# Mutating an antibody Fv against Immunity protein 50

The target is Immunity protein 50 from Streptomyces: MQWITLLNNPEGINAIYLQDPPDLHGVRIHEVSLQVEGPTLKLRFDLPAHPDHPPRKWLAQKYNTVQVELSFSGLKSISLSGFGTDISTDVSLTGEDGVNVKATSAGFHLQANATTAFVSKLSAYANEL

The starting Fv, numbered sequentially along each chain: VH: EVQLQESGPSLVKPSQTLSLTCSVTGDSDSFFYWSWIRKFPGNKLEYMGYIDLLEKTYYHPSLKSRISITRDTSKNQHYLQLSSVTTEDTATYYCANNLLEYWGEGTLVTVSA VL: DIVLTQSPATLSVTPGDSVSLSCRASQSVGTNLHWYQQKSHESPRLLIKYVSTRNSGIPSRFSGSGSGTDFTLSINSVETEDFGMYFCQQFKEKPYTFGGGTKLEIK

Structure prediction before any mutation:
């Protein structure tokens, strides 16, 4: 809900939900990536709610899971420790002095501050496994 | 690799409708918007509008009465129609994705009698 | 409408020089300001997104800075392949607008 207002390009995500997009509770992290261009932190994860206003193509393919990659660019600081093959965490964005992202769970810690945040990828798939 | 390619006539007469097709090949999973941009003689760029994932459109206010952007998701194409053209619509027309990361090659359309 | 004013209109330099191109917005665009390069007979290409983030494949001699209303594209040690047009563009507020461009040309 509030996290979406901190993105520069929220419209793609807002379009696929009739109400507000889900809060980022218990999301499954697929990738954390650092790039010197920006510098940028990329965070890829599944949204915790099925899309209730999906494009026709997603319905036809029976996709039930939305995957998002958020980019945090103009990265000013980052703290990352722990990592593994199965990370579930709450993800919190706040807007003080740019954009702050925090995700902390047992064995995983990510905190970063950046000048901007935006959606760099939005896709869907069928999660049957 | 994603590629975009415009196609359509290079010459259109005044008062006719300009119709262009953008064909997209490759992985376009990250696209939220399918856009049209034009570049006038003298290097002036204009963002004309877009169509989104749910076929909702946005049009530049100066074009709103004359422009239509549509998609065919099965063909991975989107289309521009601009009605009642004048010589002032002579430009190179580009299609692009949502942050203009990928641009088509562009097609020059001349409006002349 | 947000007007983006680019200066100078033309910048003549020798390869190896370092240059700065200015883009000024008539009202704040936050960080939703992007830079494009267009060489002769080519399509525009995205250089810098969100003020300072180089797009994939863009050489490190290109950098961007600024916020709000004043933005700069810097090219450190211009190479012969860098000559062409440079445009800034905002996606903050509809209608989305481009600057008038700066032509970078050989002296």

All structures and outcomes here are computational predictions, judged at the binding interface, and none is measured.

## Light-chain CDR-L1 and CDR-L2, with heavy-chain CDR-H1

The first mutant changes light-chain threonine 31 to isoleucine, and it is predicted to perform worse against the target than the template (the best design so far, here the starting Fv). Thr31 hydrogen-bonds to target Thr116, whereas isoleucine only rests against target Asn8 and Thr116. Both side chains are beta-branched, so the missing hydroxyl is the likely cost. Threonine stays.

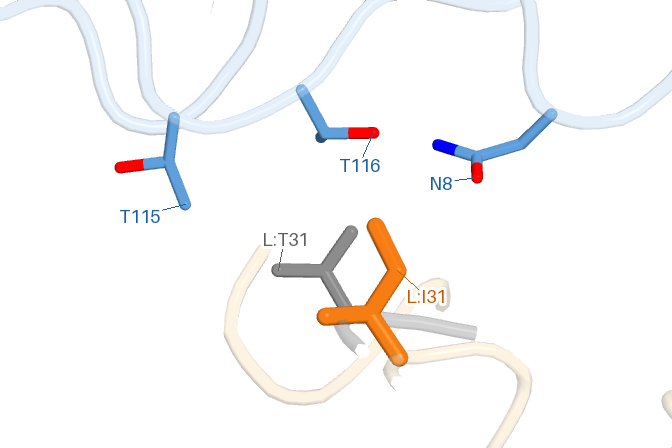
Light-chain threonine 31 to isoleucine, with the old side chain gray, the new one orange, and target Asn8, Thr115 and Thr116 blue. Here and below, any dashes link polar atoms that lie close in one sampled model; the description keeps to bonds found in a majority of the models.

Changing heavy-chain serine 30 to aspartate together with light-chain serine 52 to isoleucine would be expected to improve binding. Heavy-chain Ser30 lies against target Lys121, while the aspartate only grazes target Leu122 and Ser123. Light-chain Ser52 hardly reaches target Gly38 and Gly74, but the larger isoleucine settles onto Gly38 and Ser73. That added packing is a plausible explanation, though neither mutation is tested alone. Both enter the template.

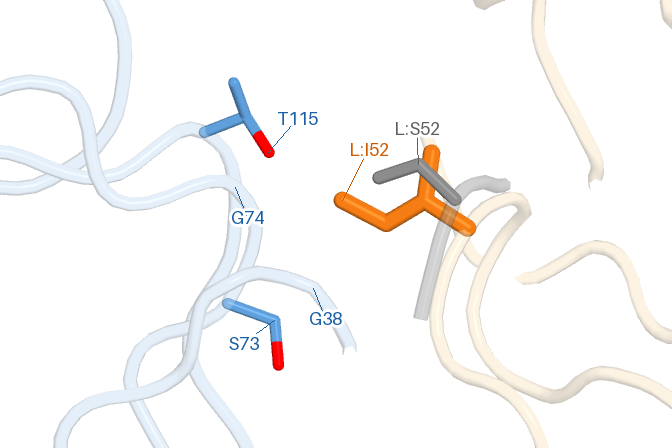
Light-chain serine 52 to isoleucine, beside target Gly38, Ser73, Gly74 and Thr115.

Next come light-chain tyrosine 50 to phenylalanine and light-chain arginine 54 to tyrosine, which the model says weaken the interface. Phe50 keeps the ring's contacts with target Asn8 and Phe118, and Tyr54 still meets target Glu37. Nearby, light-chain Thr53 gains target Phe118 and light-chain Ile52 loses target Gly38. Removing a positive charge beside a glutamate could hurt, as could removing the hydroxyl at position 50, but the effects cannot be separated. Neither mutation is kept.

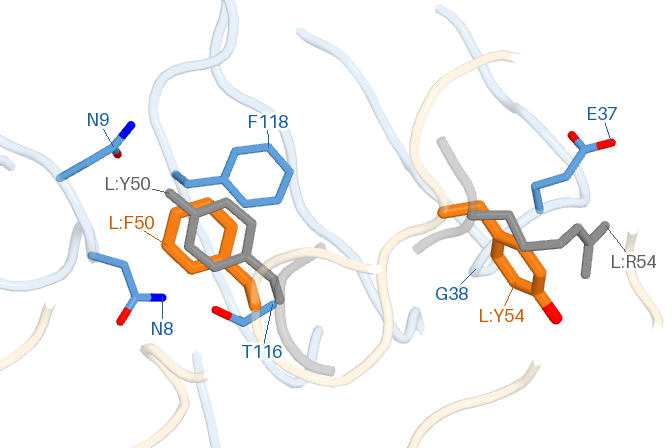
Light-chain tyrosine 50 to phenylalanine and arginine 54 to tyrosine, with target Asn8, Glu37 and Phe118 among the residues shown.

For light-chain threonine 53 to valine, predicted affinity improves over the template. Replacing the hydroxyl with a methyl group trades a hydrogen bond to target Ser73 for contact with target Phe118. Light-chain Tyr50 also picks up target Thr116, and light-chain Arg54 forms a salt bridge with target Glu37, although light-chain Ile52 loses target Gly38. A nonpolar group may suit the aromatic neighbor better, or the benefit may come from these surrounding adjustments. Val53 is carried forward.

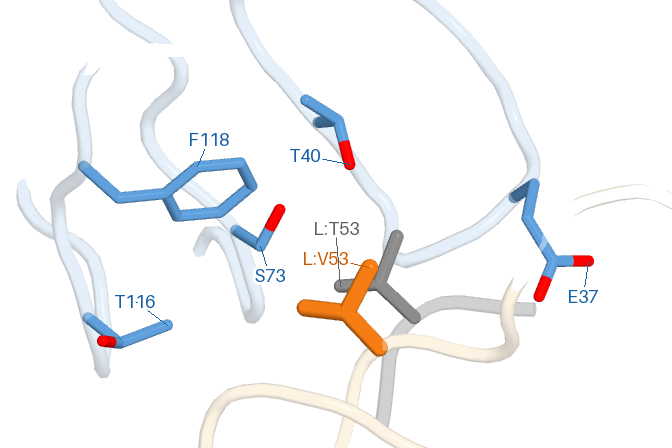
Light-chain threonine 53 to valine, near target Glu37, Ser73, Thr116 and Phe118.

## Heavy-chain CDR-H2 and CDR-H3, with the light-chain framework

With heavy-chain leucine 54 to valine, modelled binding improves. Both residues sit against target Ala15, His53 and Pro55, so the contacts do not explain the gain. Perhaps the shorter, beta-branched side chain fits the same patch with less flexibility to give up. Val54 joins the template.

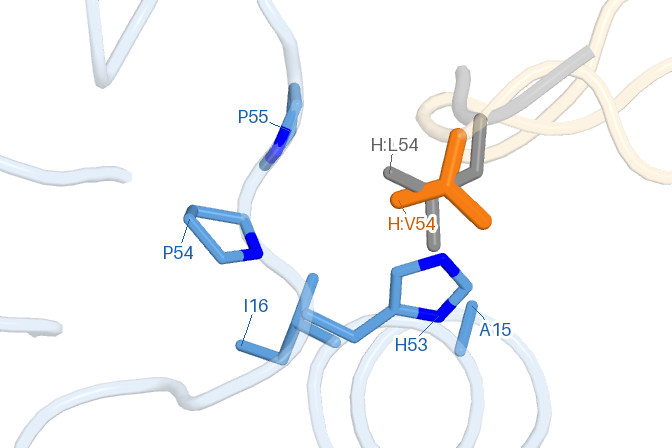
Heavy-chain leucine 54 to valine, beside target Ala15, His53 and Pro55.

For heavy-chain leucine 99 to asparagine, the computed change in binding is essentially nil. This CDR-H3 leucine has no consistent contact with the target, and asparagine only brushes target Asn9. The position seems too peripheral for this swap to matter, and the template keeps leucine.

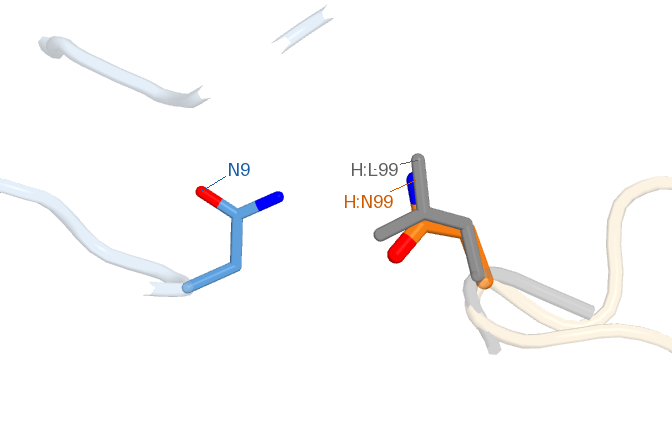
Heavy-chain leucine 99 to asparagine, near target Asn9.

The mutant combining heavy-chain leucine 99 to arginine with light-chain lysine 49 to tryptophan is predicted to perform worse than the template. Arg99 merely skims target Asn9, Val119 and Ser120, while Trp49, a framework residue, leans on target Phe118 as lysine does. Elsewhere, light-chain Tyr50 loses target Thr116, and light-chain Arg54 loses both its packing and its salt bridge with target Glu37. The bulky indole may disturb the adjacent CDR-L2, though the new arginine could also contribute. Both mutations are dropped.

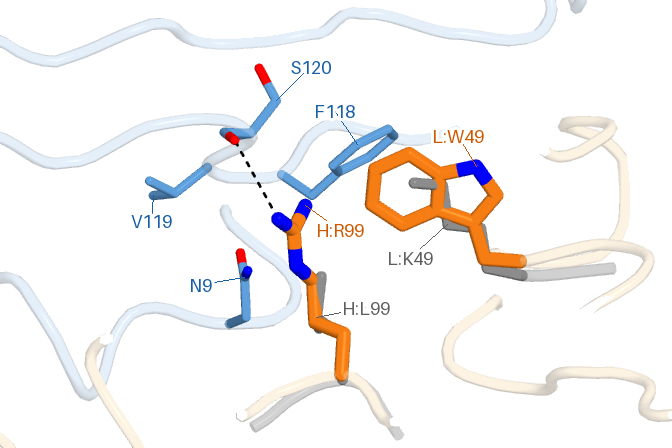
Heavy-chain leucine 99 to arginine and light-chain lysine 49 to tryptophan, with target Asn9, Phe118, Val119 and Ser120.

Mutating heavy-chain valine 54 to threonine would be expected to leave binding about the same. Threonine keeps the contacts with target Ala15, His53 and Pro55 and adds Ile16. It has nearly the shape of valine, which suggests that compact shape matters more here than strict hydrophobicity. Valine remains.

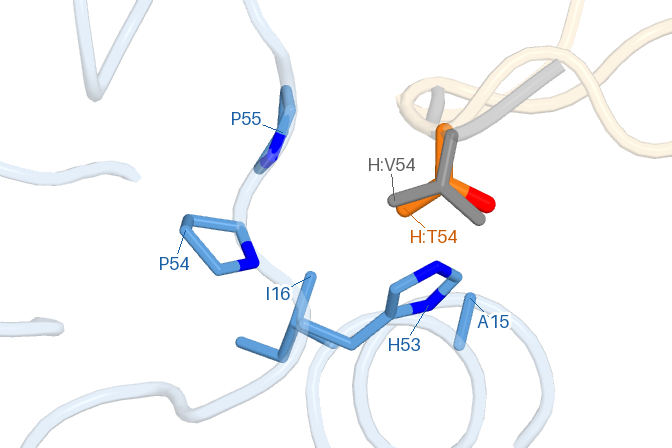
Heavy-chain valine 54 to threonine, beside target Ala15, Ile16, His53 and Pro55.

According to the model, heavy-chain glutamate 55 to aspartate leaves the interface about as strong. Glutamate forms a salt bridge with target Arg56, which the shorter aspartate scarcely reaches. The bridge may contribute little, or a nearby negative charge may be enough. The template retains Glu55.

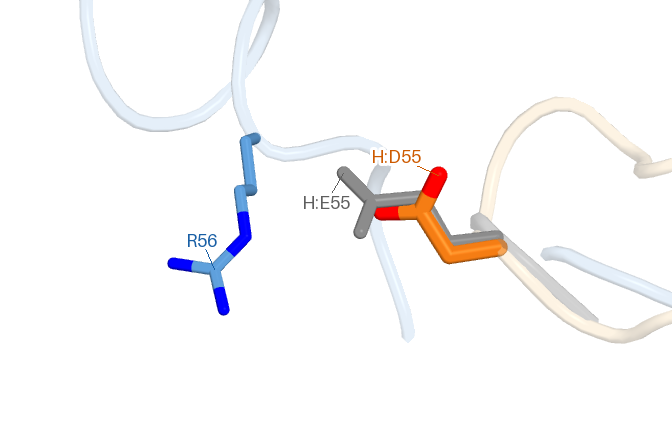
Heavy-chain glutamate 55 to aspartate, near target Arg56.

## The second CDR of each chain

For light-chain tyrosine 50 to isoleucine, predicted affinity falls far below the template's. In the current template, Tyr50 lies against target Asn8, Thr116 and Phe118 and hydrogen-bonds to target Asn9. Isoleucine keeps those packing partners but cannot make the hydrogen bond. Light-chain Asn32 also loses its hydrogen bond to the backbone of target Asn8, and light-chain Lys49 comes away from target Phe118. The tyrosine therefore seems to support its neighbors as well as making its own contacts, and it stays.

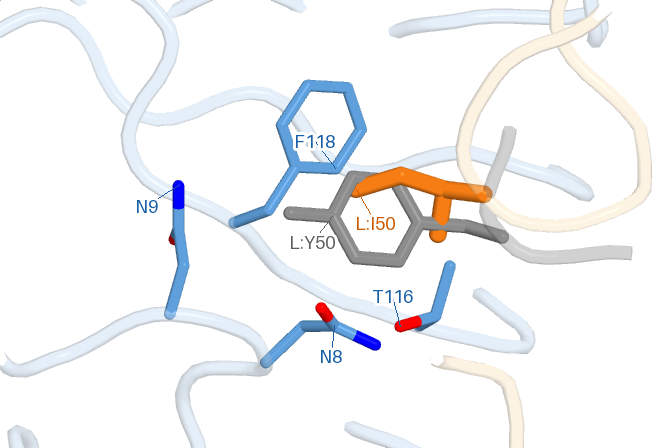
Light-chain tyrosine 50 to isoleucine, with target Asn8, Asn9, Thr116 and Phe118.

With heavy-chain leucine 53 to isoleucine, modelled binding holds steady. Leucine touches target Ile16 and Pro55, while its isomer keeps only Pro55. Nonpolar contact with the proline ring may be sufficient here. Leucine is retained.

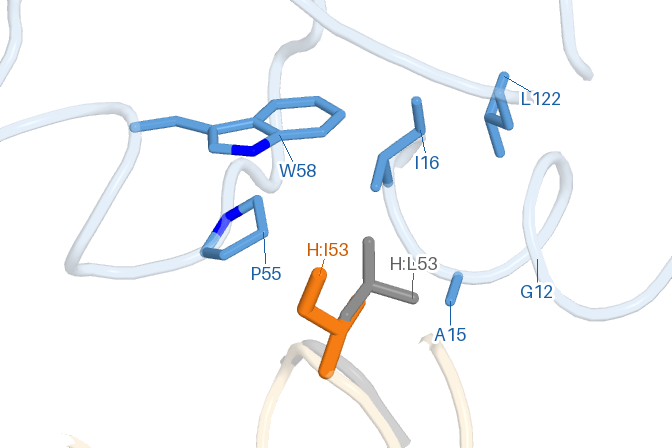
Heavy-chain leucine 53 to isoleucine, near target Ala15, Ile16, Pro55 and Trp58.

Heavy-chain tyrosine 50 to histidine brings no appreciable change in computed binding. Neither ring engages the target in a lasting way, which probably explains the indifference. The template is unchanged.

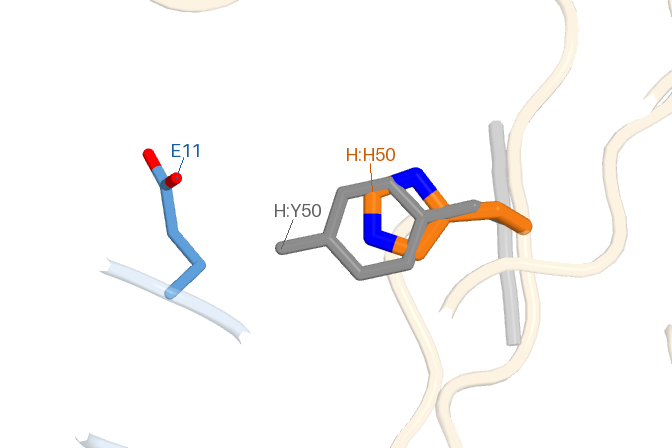
Heavy-chain tyrosine 50 to histidine, shown with target Glu11.

## The first CDR of each chain

The light-chain threonine 31 to asparagine mutant is predicted to do worse against the target than the template. By now, Thr31 hydrogen-bonds to target Asn8 and Thr116 and also nestles against Thr116. Asparagine keeps that packing but bonds to the backbone of target Thr115 instead. Light-chain Asn32, Tyr50 and Arg54 lose their packing with target Asn8, Thr116 and Glu37, respectively. Taken with the isoleucine mutant, this suggests that the site prefers a well-placed hydroxyl, and that neither branching nor polarity alone is enough. Threonine stays.

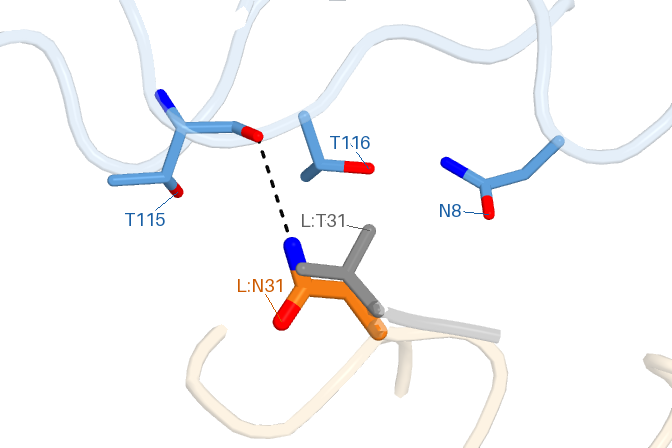
Light-chain threonine 31 to asparagine, beside target Asn8, Thr115 and Thr116.

Changing heavy-chain phenylalanine 32 to glutamine would be expected to leave binding much as it is. The ring contacts target Gly12, Val119 and Leu122, and glutamine still reaches Gly12 and Leu122. Its methylene groups may cover enough of this surface to make aromaticity optional. The template keeps phenylalanine.

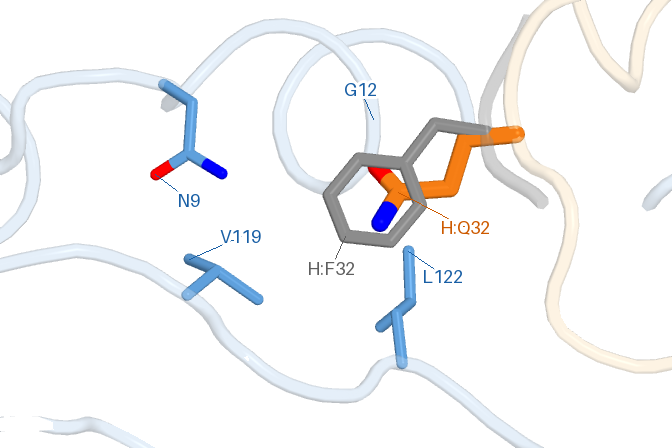
Heavy-chain phenylalanine 32 to glutamine, with target Asn9, Gly12, Val119 and Leu122.

## The whole interface

The best design carries heavy-chain Asp30 and Val54 with light-chain Ile52 and Val53. It is predicted to bind far better than the starting Fv, and its interface is modelled with confidence.

Its sequence: VH: EVQLQESGPSLVKPSQTLSLTCSVTGDSDDFFYWSWIRKFPGNKLEYMGYIDLVEKTYYHPSLKSRISITRDTSKNQHYLQLSSVTTEDTATYYCANNLLEYWGEGTLVTVSA VL: DIVLTQSPATLSVTPGDSVSLSCRASQSVGTNLHWYQQKSHESPRLLIKYVIVRNSGIPSRFSGSGSGTDFTLSINSVETEDFGMYFCQQFKEKPYTFGGGTKLEIK

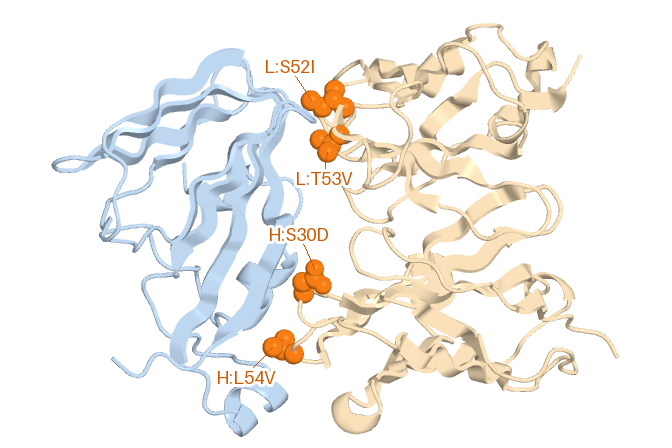
The final complex, with the target pale blue, the binder pale orange, and side chains that differ from the start as orange spheres.

On the light chain, the predictions favor keeping Tyr50 and Thr31, which combine packing with hydrogen bonds around target Asn8, Asn9, Thr116 and Phe118, supported by light-chain Asn32 and Lys49. They also favor a small nonpolar valine at light-chain position 53. Light-chain Ile52 against target Ser73 and Thr115, and Arg54 paired with target Glu37, look useful too, although each position changes only in a double mutant.

On the heavy chain, they favor a compact, beta-branched residue at position 54 against target Ala15, His53 and Pro55. Heavy-chain Phe32, Leu53 and Glu55 contact the target but tolerate the substitutions tried. Heavy-chain Tyr33 meets target Glu11 and heavy-chain Asp29 forms a salt bridge with target Lys57, though neither is tested by mutation.

Above all, the predictions argue against replacing light-chain Tyr50 with an aliphatic residue such as isoleucine. They also disfavor giving up the hydroxyl of light-chain Thr31 and, more tentatively, adding bulk at light-chain position 49 or removing the charge at light-chain position 54.